The target is a flavodoxin domain-containing protein from Eubacteriales.

Target sequence: MKENIMKSIILYGSKYGTTKQYAEEFSRRTGIKVHSYTEVKNLSEYDTVIYFGSLYAGGVTGLPKTAKRLAGDGTQRLVIITVGLASPADKANADHIKESIRKQIPADIFQKADIMHLRGGIDYQKLHVTHRLMMKLFYNQLKKQPEQARSAETQAIIDTYNQTVNFVDFDSLTPVAELLHLL

Starting minibinder sequence: DEEYLSKEEAIEIVEIIFKIFMKGIEKIAEKSGSEDIRNILMYVVFELLEEILELIEEEDDDDDDDDTEYSQEPVIEIVKKHFKKMAKYLQQ

A model of the two together, with the target as the first chain:
């Protein structure tokens, strides 16, 4: 009985560390192997790709490259789990993230993808010096936007700058696991 | 002596590159009226800066390379690559 064997992989693109934490915990709970998106160049053998990506600089880290590595014949399931600093319970935030994903990947992939949003954290004391420089540049640019024009993620980056915040909640992985059981 | 870029000088060049690109992006975003275009272009710029900064990155386990010469040729190729990405997004 081999015709129902489903091959799944967990991939992550992490900038702050908390996306990796979510991906590794999901791997521990499910037994599905986990890798950084940079370690796996060919995804064609997998029926389901579960992608955890940090919200960073107006997009989802590593998502365009991961989408390009799919077989492109529409046979694979892509589940995109974003990890951001703003609350995913905010519907305007969730809608804004979804629109960002629409712009990053081909329309046929976007229309079939399942998308979920988690909340992570950042610890500036643990950032590598080059990434800390990047966050300084990003923060200074974002502050120039009028407050009423800022996305929720923009405002969250401003509010958490140079701080340690942790909104990681592994119970938020339960709906992700439930989604995968629907198939 | 002055034929080499120090780590601090290379970081200053990255900050200058960032400022130049952000000025261009803001002008494009104002002309188009599109927040989506600004966000996509910012993502590309941050990928560009990250690649440049990785060229000058120093690990605790590595040799002291404060005196190491930083060639400008890989930086130019990174910038060209990301200009092409931006052009593709703008052609939509």
């Amino acid at each position: 009985m081999k015709e129902n064997i489903m091959k799944s992989i967990i991939l992550y693109g992490s900038k702050y560390g908390t996306t990796k934490q979510y991906a590794e915990e999901f791997s521990r709970r499910t037994g599905i192997k986990v890798h950084s998106y940079t370690e796996v160049k060919n995804l064609s053998e997998y029926d389901t790709v579960i992608y955890f990506g940090s919200l960073y600089a107006g997009g989802v880290t590593g998502l365009p490259k991961t989408a390009k590595r799919l077989a492109g014949d529409g046979t694979q399931r892509l589940v995109i789990i974003t990890v951001g600093l703003a609350s995913p319970a905010d519907k305007a935030n969730a809608d804004h993230i979804k629109e960002s994903i629409r712009k990053q990947i081909p329309a046929d992939i976007f229309q079939k993808a399942d998308i979920m949003h988690l909340r992570g954290g950042i610890d500036y004391q643990k950032l590598h010096v080059t990434h800390r420089l990047m966050m300084k540049l990003f923060y200074n640019q974002l502050k120039k936007q009028p407050e009423q024009a800022r996305s929720a993620e923009t405002q969250a980056i401003i509010d958490t700058y140079n701080q340690t915040v942790n909104f990681v909640d592994f119970d938020s992985l339960t709906p992700v696991a439930e989604l995968l059981h629907l198939l | 002596d002055e034929e080499y870029l120090s780590k601090e000088e290379a970081i200053e060049i990255v900050e200058i590159i960032f400022k130049i690109f952000m000025k261009g992006i803001e002008k494009i975003a104002e002309k188009s009226g599109s927040e989506d275009i600004r966000n996509i272009l910012m993502y590309v710029v941050f990928e560009l800066l990250e690649e440049i900064l990785e060229l000058i990155e120093e690990e605790d386990d590595d040799d002291d390379d404060d005196d190491t010469e930083y060639s400008q040729e890989p930086v130019i190729e990174i910038v060209k690559k990301h200009f092409k990405k931006m052009a593709k997004y703008l052609q939509q």

All structures and binding outcomes here are computed predictions, with no experiments behind them.

## Candidate 1

Methionine in place of binder Phe18, histidine in place of Asn39 and lysine in place of Glu58: predicted unfavorable against the starting baseline. Originally, Phe18 rests on target Leu137, Asn39 grazes the target, and Glu58 has no lasting contact. The changed binder cannot be placed reliably, so the cause stays open.

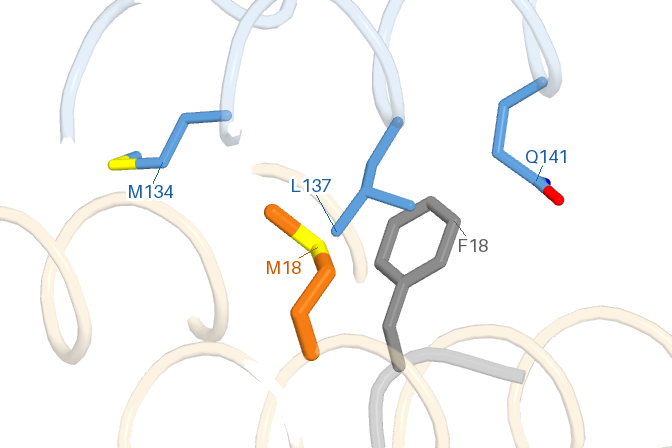
Methionine (orange) in place of binder Phe18 (gray), with target Met134, Leu137 and Gln141 in blue. Here and below, any dashes link polar atoms that lie close in one sampled model; the discussion ignores those that don't recur across predictions.

## Candidate 2

With methionine in place of Phe18 alone, the binder is predicted to perform worse than the baseline. Both side chains lie against target Leu137, but a rigid ring probably covers this hydrophobic spot better than a flexible chain. Phe18 stays.

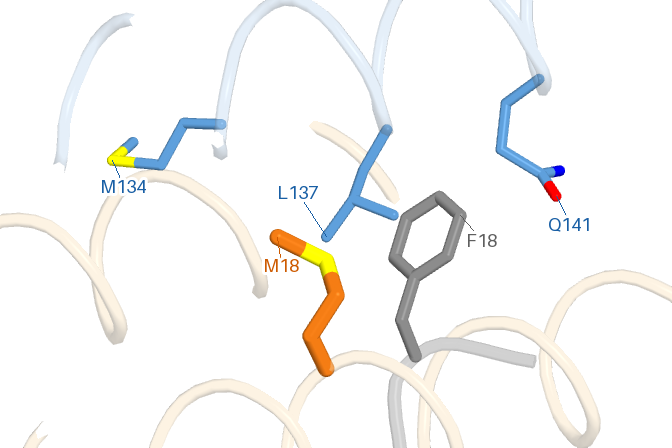
Methionine in place of binder Phe18, near target Met134, Leu137 and Gln141.

## Candidate 3

With leucine in place of Glu57, the binder is expected to match the baseline. This loop glutamate hydrogen-bonds to target His128 and Thr130, whereas leucine only brushes Val129 and Thr130. A new hydrogen bond from binder Glu50 to target His131 may compensate. The change is not kept.

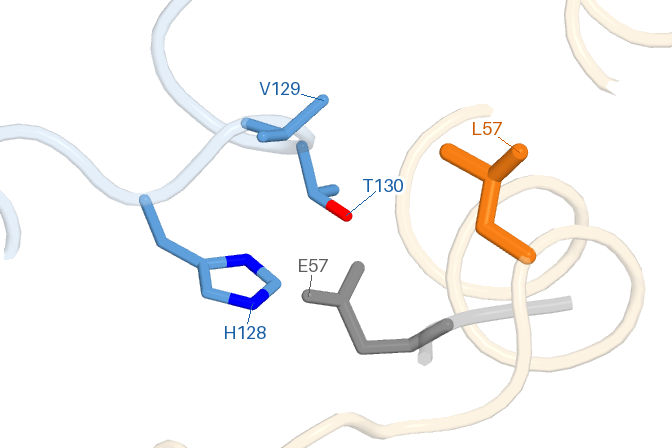
Leucine in place of binder Glu57, beside target His128, Val129 and Thr130.

## Candidate 4

Summary for isoleucine in place of Tyr43 and tryptophan in place of Leu49: a predicted setback. On the binder's second helix, Tyr43 meets the target loop at Ala57 and Gly59, and Leu49 touches target Met134. The candidate has no dependable modelled position, so neither change can be singled out.

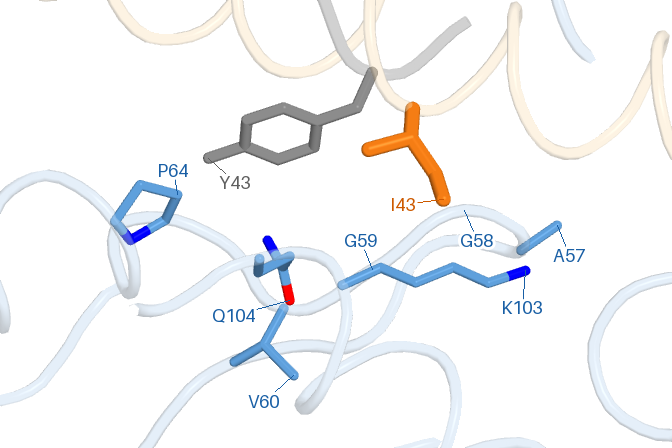
Isoleucine in place of binder Tyr43, by target Ala57, Gly59, Val60 and Gln104.

## Candidate 5

Glutamine in place of binder Met22, valine in place of Leu49 and alanine in place of Glu58: no predicted effect. Position 22 trades packing against target Gln141 for a hydrogen bond to it, valine still reaches target Met134, and position 58 remains unengaged. Keeping the same partners may explain the tie, and the baseline stands.

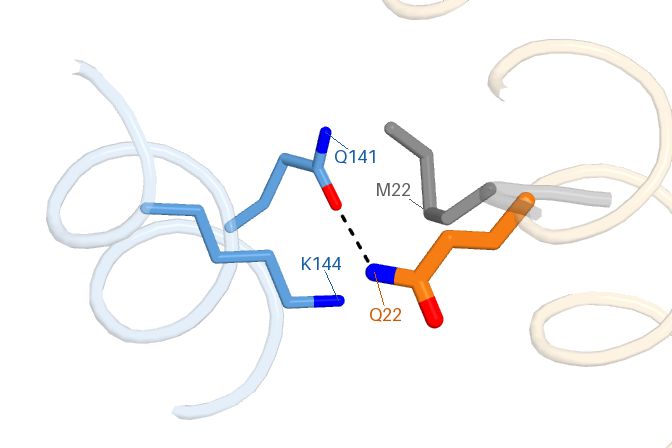
Glutamine in place of binder Met22, with target Gln141 and Lys144.

## Candidate 6

The form with asparagine in place of Glu15 and arginine in place of Tyr43 is predicted to perform worse than the baseline. Arginine hydrogen-bonds to the backbone of target Ala57 and Gly58 but lacks the ring's packing on Gly59. The binder shifts, and its positions 11 and 15 lose their hold on target Leu133. The lost packing plausibly outweighs the new bonds.

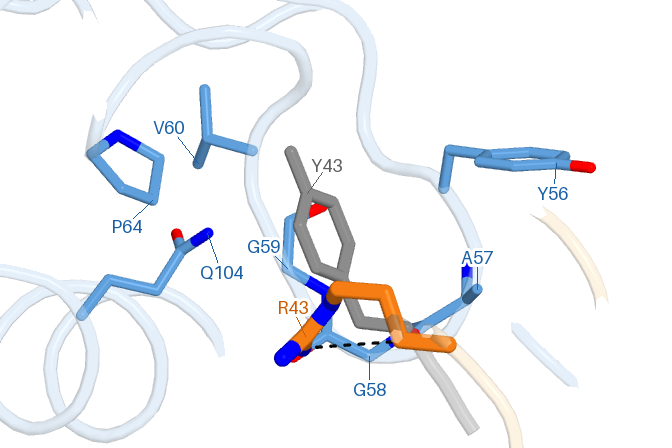
Arginine in place of binder Tyr43, near target Ala57, Gly58 and Gly59.

## Candidate 7

With tyrosine in place of Arg38 and phenylalanine in place of Tyr43, the binder is expected to match the baseline. Arg38 only grazes target Gln145, while its replacement hydrogen-bonds to target Gln141. Phe43 lies over target Ala57, Gly59 and Val60, without the earlier backbone hydrogen bond to Ala57. Gains and losses may cancel, and the pair is set aside.

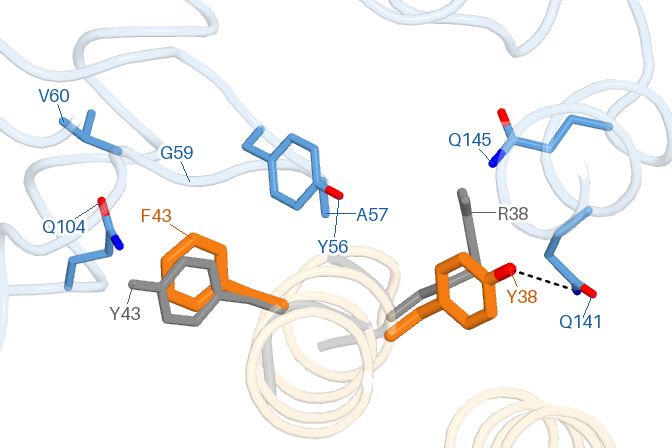
Phenylalanine in place of binder Tyr43 and tyrosine in place of Arg38, with target Ala57, Val60, Gln141 and Gln145.

## Candidate 8

Summary for glutamate in place of binder Arg38: a predicted setback. Only a glancing contact with target Gln145 disappears, which hardly explains the result. The charge reversal may matter at longer range.

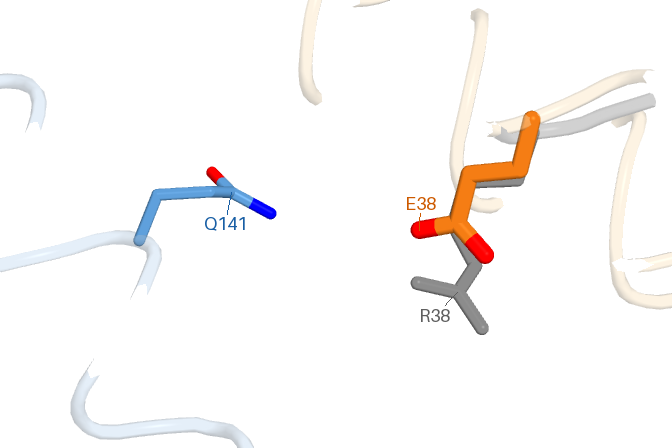
Glutamate in place of binder Arg38 near target Gln141, with the old binder overlaid on the new pose.

## Candidate 9

Aspartate in place of binder Glu15 and glycine in place of Asp36: predicted neutral. Glycine removes a negative charge close to target Glu99, but binder positions 11 and 15 stop packing against target Leu133. Reduced repulsion may offset that loss. Neither change is carried forward.

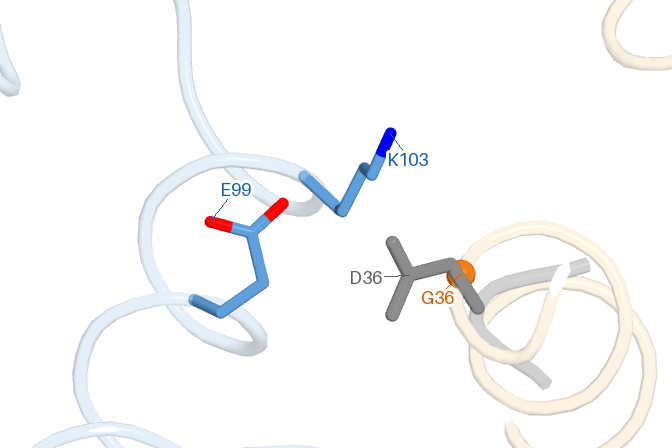
Glycine in place of binder Asp36, beside target Glu99 and Lys103.

## Candidate 10

The form with tyrosine in place of Glu59 is predicted to perform on a par with the baseline. Neither side chain at this binder loop position engages the target consistently, so the ring probably has nothing to add. Glu59 stays.

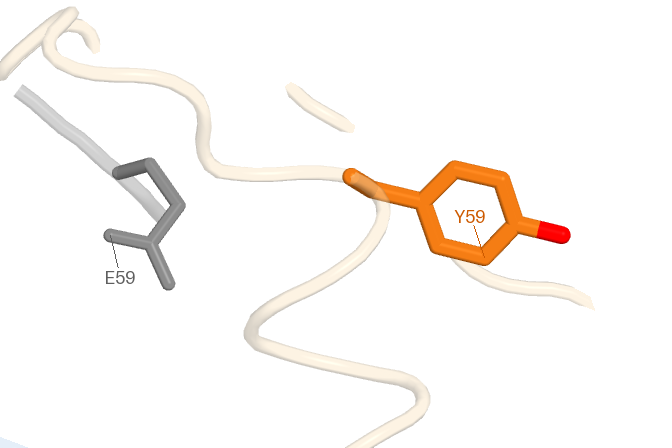
Tyrosine in place of binder Glu59, with the old binder overlaid on the new pose and no target residue close enough to draw.

## Candidate 11

With aspartate in place of Asn39 and tryptophan in place of Phe46, the binder is predicted to outbind the baseline. Trp46, on the second helix, keeps phenylalanine's contacts with target Tyr56, Ala57, Met134 and Phe138 and also reaches Met135. Asp39, like asparagine, only skims target Ala57, Gly58 and His96.

Binder Phe18 and Leu49 now touch target Phe138. Binder Glu51 gains a salt bridge to target Lys65, while binder Glu50 loses one to target Lys15. The larger ring probably fills the hydrophobic pocket better, though its effect is not isolated. Both changes enter the baseline.

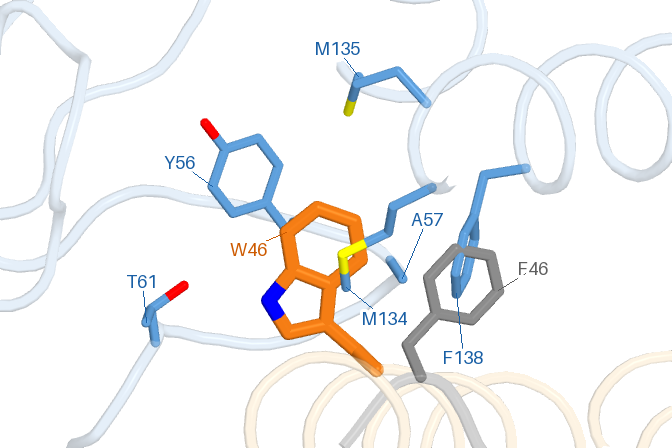
Tryptophan in place of binder Phe46, among target Tyr56, Met134, Met135 and Phe138.

## Candidate 12

Summary for tyrosine in place of binder Glu51 and methionine in place of Glu57: a predicted setback. Tyrosine gives up the salt bridge to target Lys65 and finds no steady partner. In this baseline, Glu57 pairs with target Lys15 and hydrogen-bonds to Tyr16, His128, Thr130 and His131, whereas methionine merely leans on target Val129. Either polar loss could be responsible.

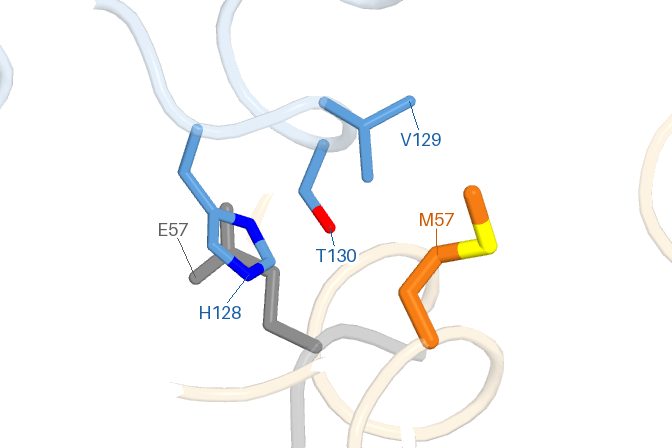
Methionine in place of binder Glu57 by target His128, Val129 and Thr130, with the old binder overlaid on the new pose.

## Candidate 13

Tyrosine in place of binder Phe18, asparagine in place of Leu53 and threonine in place of Glu54: predicted strongly unfavorable. In the baseline, Phe18 covers target Leu137 and Phe138, Leu53 covers target Thr130 and Met134, and Glu54 forms a salt bridge with target Lys15. No trustworthy complex emerges afterward. Adding polar groups to hydrophobic contacts while removing a charge pair is a plausible cause.

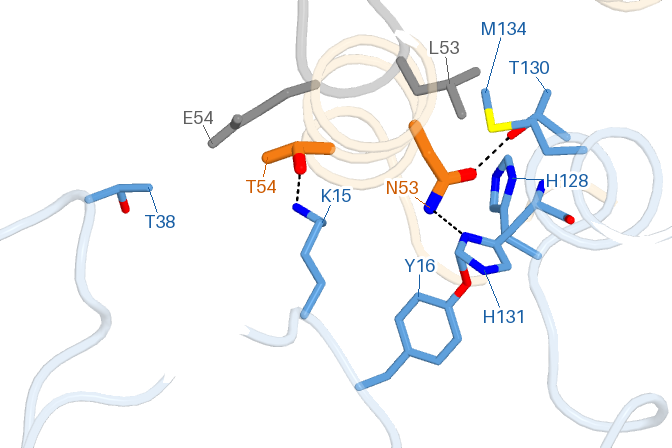
Asparagine in place of binder Leu53 and threonine in place of Glu54, near target Lys15, Thr130 and Met134.

## Candidate 14

The form with phenylalanine in place of binder Tyr43 is predicted to perform better than the baseline. Hydrogen bonds to the target backbone are lost, but the ring stays on target Gly59, Val60, Thr61 and Pro64 and adds Gln104. Binder Met42 also meets target Gln141.

This loop appears to reward the ring more than the hydroxyl. The same change gives a tie in candidate 7, alongside Tyr38 and without Asp39 or Trp46, so its benefit may depend on context. Phe43 joins the baseline.

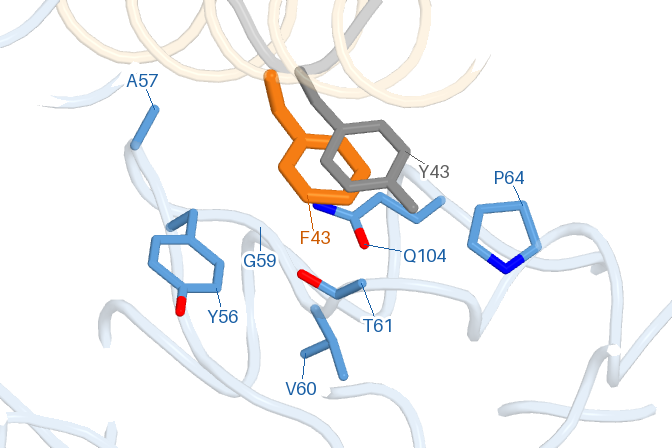
Phenylalanine in place of binder Tyr43, with target Gly59, Val60, Thr61, Pro64 and Gln104.

## Candidate 15

With leucine in place of Ile40, isoleucine in place of Glu47 and tyrosine in place of Glu57, the binder is expected to underperform the baseline. Position 40 loosens from target Lys103, and position 47 loses a faint touch on target Pro64. Tyr57 lies against target Val129 and Thr130 but forfeits the Lys15 salt bridge and Thr130 hydrogen bond. Any of these losses may contribute.

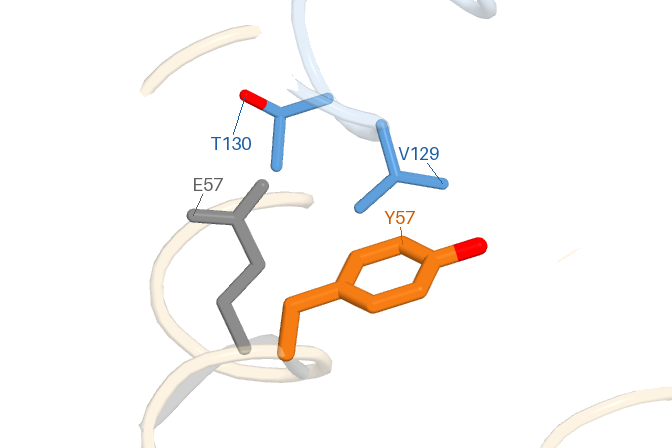
Tyrosine in place of binder Glu57 by target Val129 and Thr130, with the old binder overlaid on the new pose.

## Candidate 16

Summary for phenylalanine in place of binder Ile11, glutamine in place of Glu35 and valine in place of Ile56: a predicted improvement. On the first helix, Ile11 scarcely reaches target Leu133 in this baseline, while phenylalanine spreads over Val129, Thr130 and Leu133. Position 35 exchanges packing on target Ala149 for a hydrogen bond to Gln145, and position 56 stays off the interface.

Wider hydrophobic coverage, the new bond or both may outweigh the contacts that binder Asp36 and Ile40 lose with target Lys103. All three changes are carried forward.

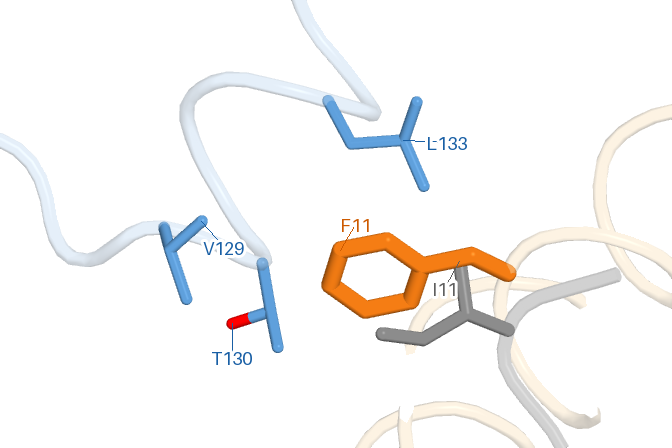
Phenylalanine in place of binder Ile11, against target Val129, Thr130 and Leu133.

## Candidate 17

Valine in place of binder Ile28 and lysine in place of Tyr89: predicted strongly unfavorable. Position 28 has no stable target contact either way. Tyr89, on the third helix, rests against target Lys103, which the new lysine hardly reaches, perhaps because like charges repel. Binder Asp39 also loses a hydrogen bond to target His96, and binder Met42 leaves target Leu142.

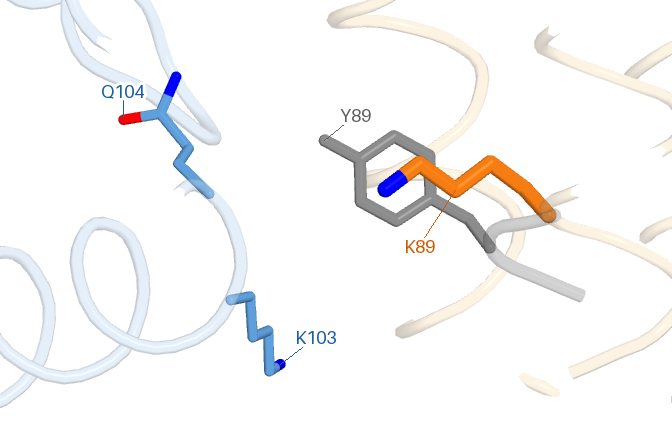
Lysine in place of binder Tyr89, near target Lys103 and Gln104.

## Candidate 18

With lysine in place of Tyr89 alone, the binder is predicted to perform worse than the baseline. Position 89 loses target Lys103, and the same contacts with target His96 and Leu142 disappear. Lysine is therefore costly by itself. The steeper drop in candidate 17 suggests an added cost from Val28, possibly within the binder's own fold.

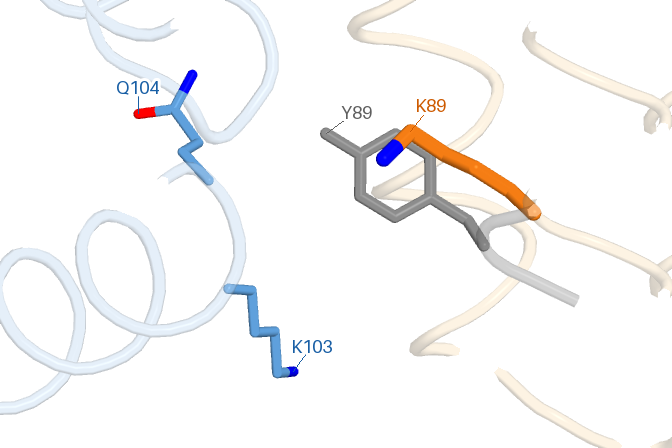
Lysine in place of binder Tyr89, with target Lys103 and Gln104.

## What the predictions favor

Candidate 16 is the best design, with a confidently modelled interface and far better predicted binding than the start. It carries Phe11, Gln35, Asp39, Phe43, Trp46 and Val56.

Final sequence: DEEYLSKEEAFEIVEIIFKIFMKGIEKIAEKSGSQDIRDILMFVVWELLEEILELVEEEDDDDDDDDTEYSQEPVIEIVKKHFKKMAKYLQQ

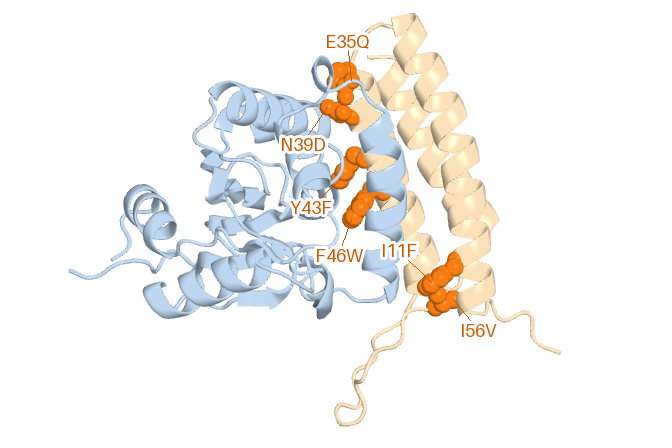
The final complex, with the target pale blue, the binder pale orange and side chains that differ from the start as orange spheres.

The predictions favor an aromatic, hydrophobic center. Binder Trp46 sits among target Tyr56, Met134, Met135 and Phe138, and binder Phe43 covers the target loop at Gly59 and Val60. Binder Phe11, Phe18, Met42 and Leu53 supply nonpolar surface along the target helix from Val129 to Leu142.

The rim suits hydrogen-bonding side chains: binder Glu26, Gln35, Asp39 and Glu57 pair with target Gln141, Gln145, His96 and Thr130, respectively. Binder Tyr89 offers a ring to target Lys103. Among the retained changes, only Phe43 shows its benefit in isolation.

The predictions disfavor methionine at binder position 18, glutamate at 38 and lysine at 89. Less certainly, because the changes come in groups, they argue against losing the ring at 43, making 53 polar, or removing glutamates that pair with target Lys15 and Lys65.